User: The target is a PAS fold-4 domain-containing protein from Bradyrhizobium.

Target sequence: MTSRFQREFETAVTPLLLVDPRPGLHIVESNHAYAAATMIDPSKVAGEKMFDVFPDNPDDPLADGVANLFASLRTVAQTGQPHAMAIQRYDVRSPNGGFVERYWQPLNSPVLNEAGDLAFILHRVVDVTALHVHRVSES

Starting nanobody, numbered sequentially: DVQLVESGGGVVQPGGSLRLSCVASGYSFSDLVMGWYRQAPGKEREKVAHILDDDLLDYADSAKGRFTISRDESKNTVYLQMNSLRPEDTAAYYCRALLFPTLTQYWGQGTLVTVSS

Co-folded model of the target and the binder:
Amino acid sequence: MTSRFQREFETAVTPLLLVDPRPGLHIVESNHAYAAATMIDPSKVAGEKMFDVFPDNPDDPLADGVANLFASLRTVAQTGQPHAMAIQRYDVRSPNGGFVERYWQPLNSPVLNEAGDLAFILHRVVDVTALHVHRVSES
Amino acid sequence: DVQLVESGGGVVQPGGSLRLSCVASGYSFSDLVMGWYRQAPGKEREKVAHILDDDLLDYADSAKGRFTISRDESKNTVYLQMNSLRPEDTAAYYCRALLFPTLTQYWGQGTLVTVSS
């Protein structure tokens, strides 16, 4: 990664997660905005499998966040093109162990090395829970 | 379109085993995330398991330790091995395919599992 990319990643107000595209989908790094939005300690998740850190909410019998996100990340890895997902319900675990309802608008993008090979996937999300819940209740 | 046909349901006593199969057509497994869901009478449909990759499996808590999802790419078939069955496992079991990149869901017609003493 270039030093400009690293600075932009670290200072972005937008939640960003850097993911290893190889089997396992290990977390490379979370910026502070992502860690705050998902209530994780960014120092403890680097190197962990993404879906071990972010499992589906077991209290939602139709939870589908893991499968949908996996499919999107695999699409980026196969095509080398960004993939903008529709709004996704993907609840997050609070520090107290319960899950909190969340809706996200994700964009997953390839990050290439200097040789032009896929090095990482940049997982960008925006928390749209308040807007989504309000819109559904009014319709 | 993806077409899904489930089989292997039946009536079994508590403690018994069944293996469900789902044959997918229209797409190869390289384009699909396959899974199993179930719906008991009067209950909401619920996730049982997804297979994301042969080494990346996603189980509901109710299935962990008793059920195993697997696939055979040469037959375009996903399986659910269900062991130590209990009366509360009685449900219609549905195969679900998630097609990427559109994230379109496709469902089979279901196969009935009855666990009765």

Every structure and effect here is computed by prediction, not measured.

The first trial combines L56F, R96K and L98W in the binder. L56 rests against target F70, R96 forms a salt bridge with target D64, and L98 contacts target A67 and N68. True or false: predicted binding falls below that of the starting design.

Advisor: True, it is predicted to bind less well. The variant has no reliable placement on the target, and no single substitution can be blamed. The starting design stays.

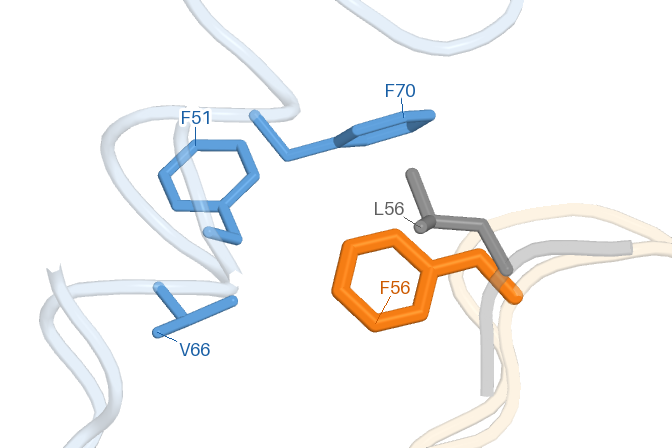
L56F beside target F51, V66 and F70, with the old side chain gray, the new one orange and target residues blue. The close-ups each come from a single predicted structure, whose polar contacts are dashed; the text follows the consensus of the predictions, so the two can differ.

User: Binder D58 lies near target D56, another negative charge. Say what D58Y does to the predicted interaction.

Advisor: It loosens it greatly, leaving the binding position uncertain. Removing a repulsion might seem helpful, so the contacts don't explain this. D58 stays.

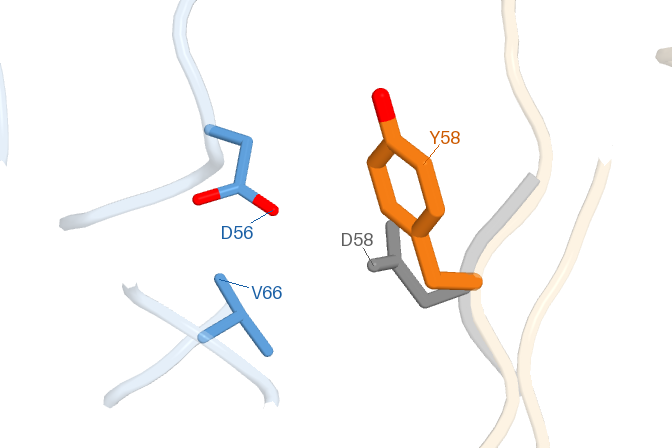
D58Y laid onto the earlier design's pose, near target D56 and V66.

User: Binder P101, in CDR3, touches target T75 and makes a backbone hydrogen bond to target H83. Is predicted binding better after P101S, or not?

Advisor: Better, yes. Serine only grazes T75, but neighboring binder F100 gains contact with target F70 and a backbone hydrogen bond to T75. Losing the rigid proline may let the loop settle differently. P101S is carried forward.

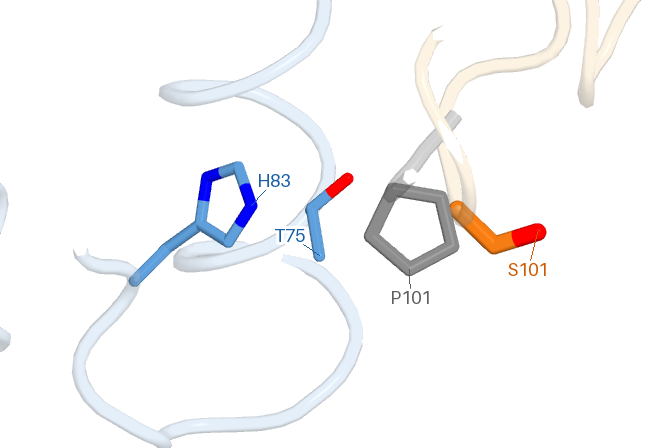
P101S with target T75 and H83.

User: Next come S28T, V33K and F100S. Binder S28 has no lasting contact, V33 meets target F70, and F100 lies against target F70, A71 and R74, with its backbone bond to T75. Does this trio disrupt the modelled association?

Advisor: Yes, severely, and no dependable pose emerges. A lysine charge against F70 could be costly, but the effects can't be separated. All three are dropped.

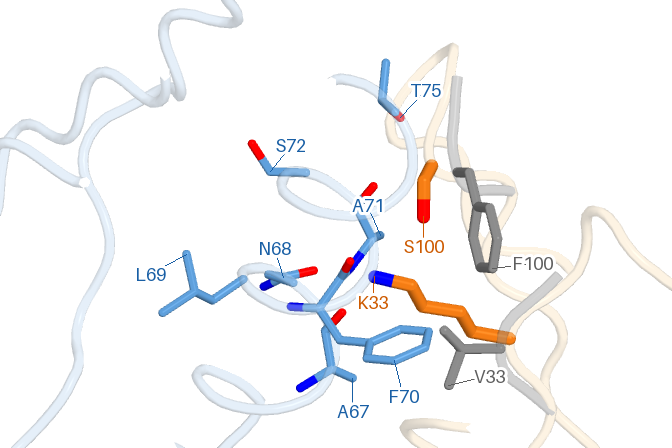
F100S and V33K laid onto the earlier design's pose, along target residues A67 to S72 and T75.

User: Binder L103, in CDR3, contacts target H83. Is the L103F variant predicted to be stronger or weaker than the best design so far?

Advisor: Much weaker. Phenylalanine reaches target A71 and S72 as well as H83, but binder L98 loses target N68. The ring may crowd the loop against the helix despite adding contacts. L103 stays.

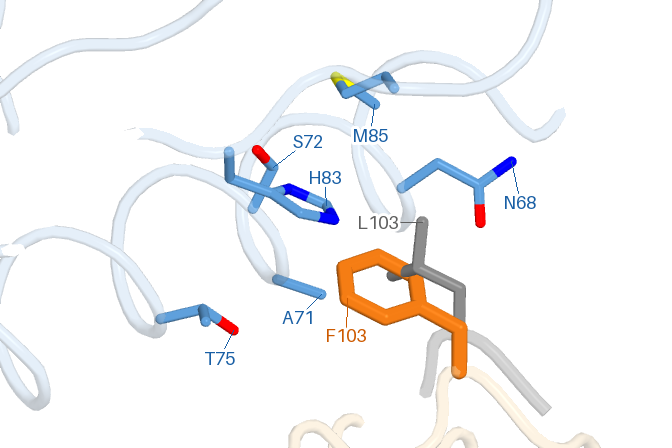
L103F among target N68, A71, S72, T75, H83 and M85.

User: Binder H50 brushes target D64 and A67, L56 touches target G24 and F70, and L98 covers target A67, N68 and A71. With H50Y, L56I and L98F, is the variant predicted to bind more strongly?

Advisor: No, it appears to bind far more weakly, with no trustworthy pose. Larger rings may fit poorly against the helix around A67, though no substitution is isolated. None is kept.

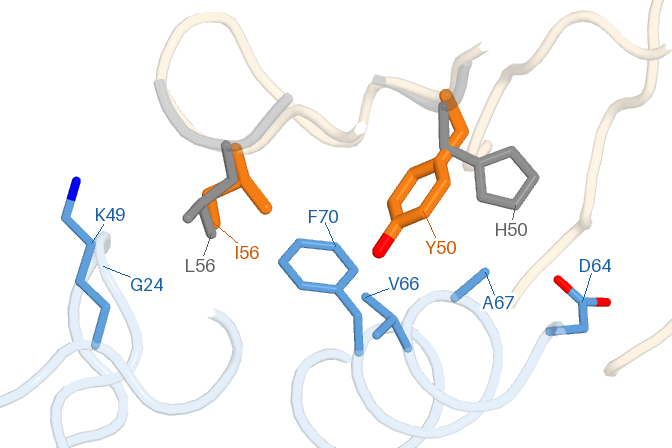
L56I and H50Y laid onto the earlier design's pose, near target G24, D64, A67 and F70.

User: Binder S30 skims target Q78, L52 leans on target F70, and D58 still neighbors target D56. True or false: with S30H, L52I and D58K, predicted binding falls below that of the best design so far.

Advisor: True, far below, and the model can't place the binder with confidence. Lysine could in principle attract target D56, but any such benefit fails to show in this combination. The set is discarded.

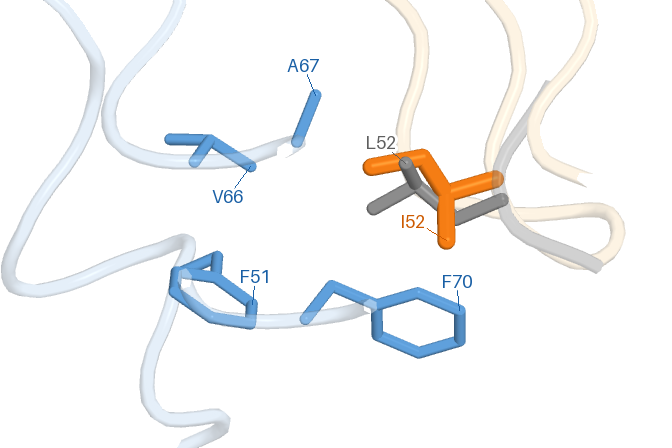
L52I with target F51, V66, A67 and F70.

User: Binder F100 sits against target F70, A71 and R74, with a backbone hydrogen bond to T75. Say what F100N does to the predicted interaction.

Advisor: It tightens it greatly. Asparagine gives up F70 but keeps the rest. Binder V33 gains target A71, S101 gains a backbone hydrogen bond to target H83, and L103 gains target N68. A smaller, polar side chain probably suits the spot beside R74 and lets its neighbors seat better. F100N is carried forward.

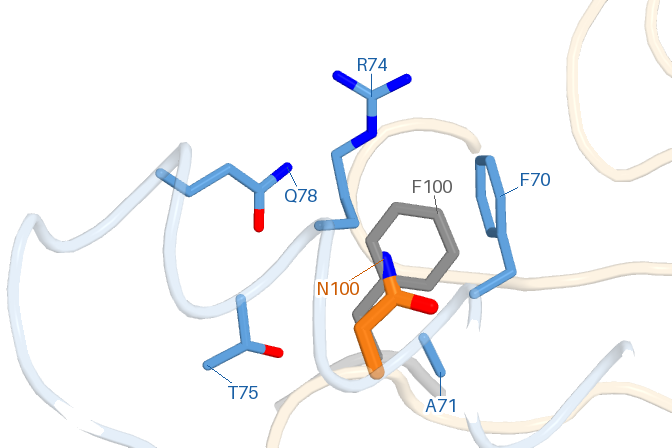
F100N with target F70, A71, R74, T75 and Q78.

User: Binder N100 now touches target A71 and R74 and keeps the T75 bond. Is predicted binding better after N100A, or not?

Advisor: No, it's much worse. Alanine retains A71 and the T75 bond but loses R74. That target arginine now makes a backbone hydrogen bond with binder L32 and lies near the like charge of binder R71. Small size alone seems insufficient, and asparagine's reach and polarity probably matter. N100 stays.

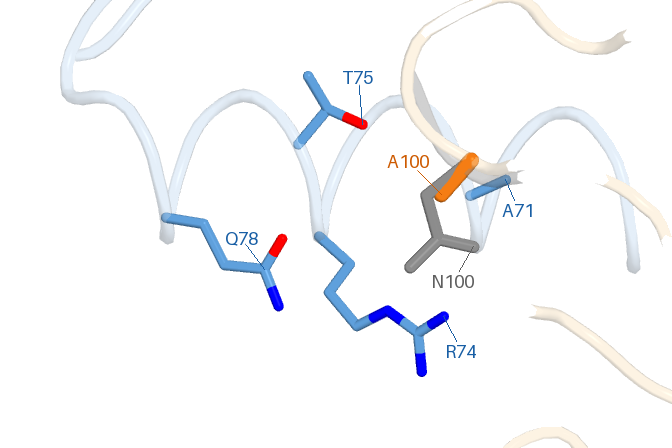
N100A with target A71, R74, T75 and Q78.

User: Binder R96, in CDR3, forms a salt bridge with target D64. Does R96F disrupt the modelled association?

Advisor: Yes, badly. Phenylalanine finds no stable contact. Binder Q105 picks up a hydrogen bond to D64, but binder V33, L56 and L103 lose target A71, G24 and N68, respectively. The salt bridge likely anchors the wider interface, so R96 stays.

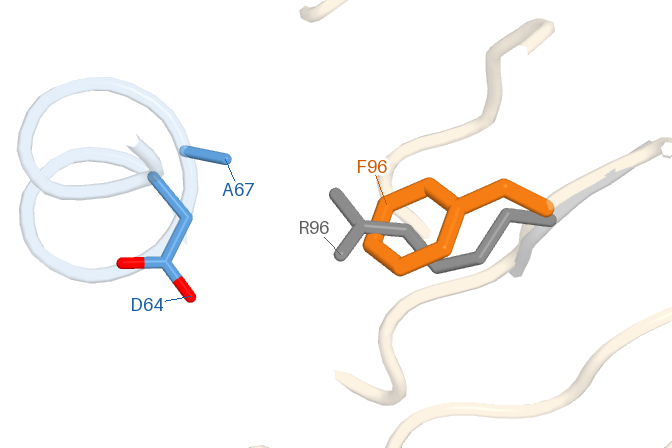
R96F with target D64 and A67.

User: Binder L32 has no consistent contact, L56 meets target G24 and F70, and Q105 just reaches target D64. With L32Y, L56M and Q105K, is the variant predicted to be stronger or weaker than the best design so far?

Advisor: Stronger. Y32 still makes no regular contact, M56 adds target L25 and F51, and K105 forms a salt bridge with D64. Binder E44 loses target P61, and L98 loses target N68. Flexible methionine in a hydrophobic patch and another positive charge at D64 are both plausible gains, but neither is tested alone. All three are carried forward.

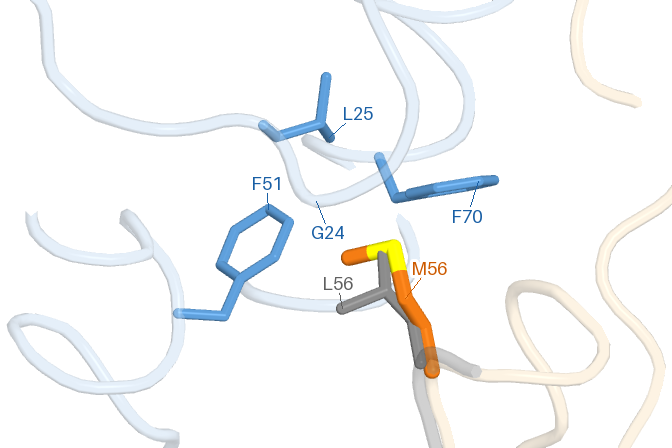
L56M with target G24, L25, F51 and F70.

User: Binder L52, in CDR2, now nestles against target F51 and F70. Is the L52M variant predicted to bind more strongly?

Advisor: No, it appears comparable. Methionine keeps F70 but not F51, and binder V33 loses target A71. Another adaptable hydrophobic side chain seems able to serve here, but L52 stays.

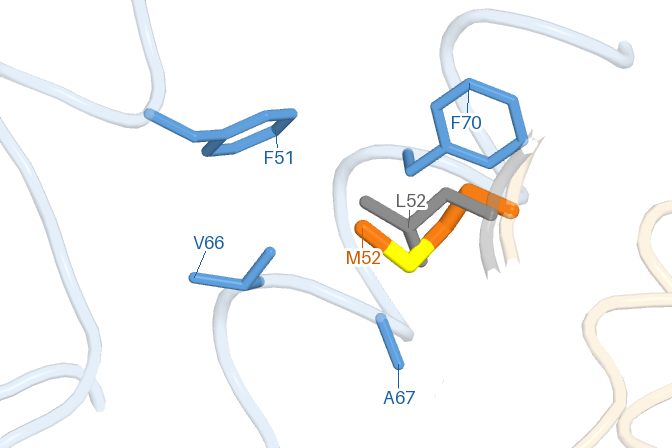
L52M with target F51, V66, A67 and F70.

User: Binder L103 now contacts target N68. True or false: with L103V, predicted binding falls below that of the best design so far.

Advisor: True, it is expected to bind less well. Valine keeps N68 and binder L98 regains it, but both L98 and V33 lose target A71. Since phenylalanine also fared worse, leucine's intermediate size probably fits best, and it stays.

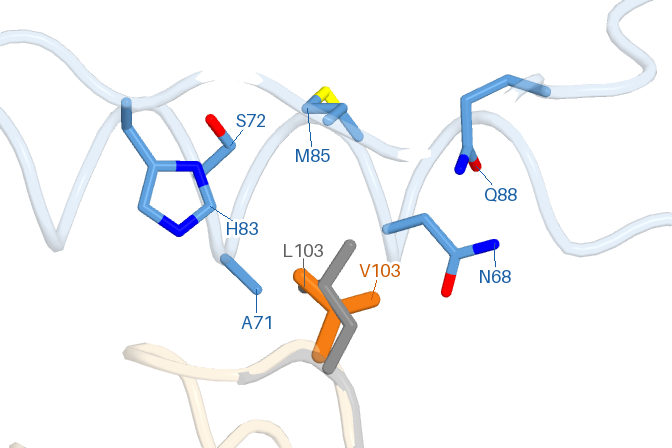
L103V with target N68, A71, S72, H83, M85 and Q88.

User: Binder L52 touches target F51 and F70, N100 engages target A71, R74 and T75, and L103 meets target N68. Say what L52F, N100M and L103W together do to the predicted interaction.

Advisor: They loosen it greatly, and no credible pose remains. Added bulk at 100 and 103 would fit the earlier results with phenylalanine there, but the cause isn't isolated. None is kept.

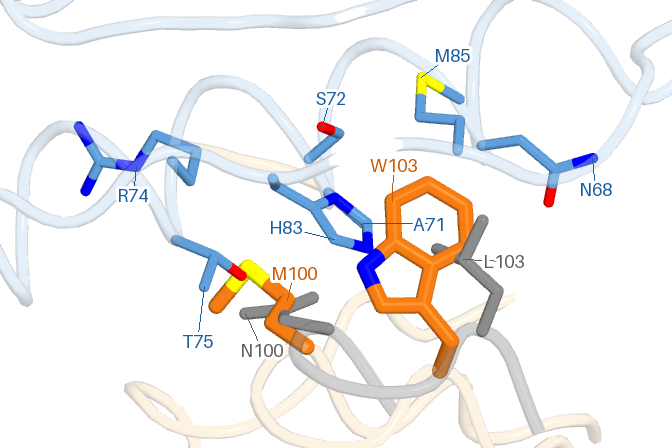
L103W and N100M near target N68, A71, R74, T75 and H83.

User: Binder L52 still contacts target F51 and F70. Is predicted binding better after L52I alone, or not?

Advisor: No, it's worse. Isoleucine keeps F70 but trades F51 for target A67. Methionine loses F51 without a penalty, so the likelier problem is isoleucine's branching close to the backbone. L52 stays.

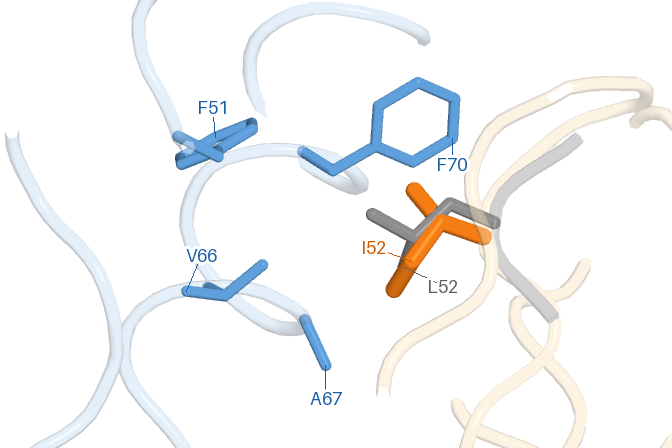
L52I beside target F51, V66, A67 and F70.

User: Which design is best overall, and what does this target want from a binder?

Advisor: The best carries L32Y, L56M, F100N, P101S and Q105K. It has a confidently modelled interface and is predicted to bind far better than the starting design.

Final sequence: DVQLVESGGGVVQPGGSLRLSCVASGYSFSDYVMGWYRQAPGKEREKVAHILDDDMLDYADSAKGRFTISRDESKNTVYLQMNSLRPEDTAAYYCRALLNSTLTKYWGQGTLVTVSS

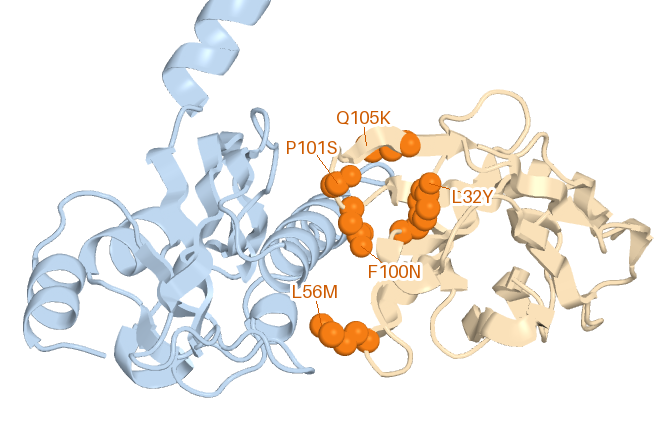
The final complex, with the target pale blue, the binder pale orange and side chains that differ from the start as orange spheres.

The predictions favor a binder that follows the target helix from D64 to Q78. Around target F51 and F70, they favor nonaromatic hydrophobic side chains: leucine or methionine at binder 52 and, less certainly, methionine at 56, with V33 alongside. Binder L98 covers target A67 and A71, and L103 meets N68.

Target D64 appears to want positive charge, from binder R96 and possibly K105. Near target R74, T75 and H83, the predictions favor compact polar residues, asparagine at 100 and serine at 101. Binder salt bridges from K47 to target D56 and from D53 to target R74 are also modelled, though untested by substitution.

The predictions disfavor phenylalanine at binder 96, 100 or 103, trimming to alanine at 100 or valine at 103, and isoleucine at 52. They also favor keeping binder D58 over tyrosine, despite the like charge nearby.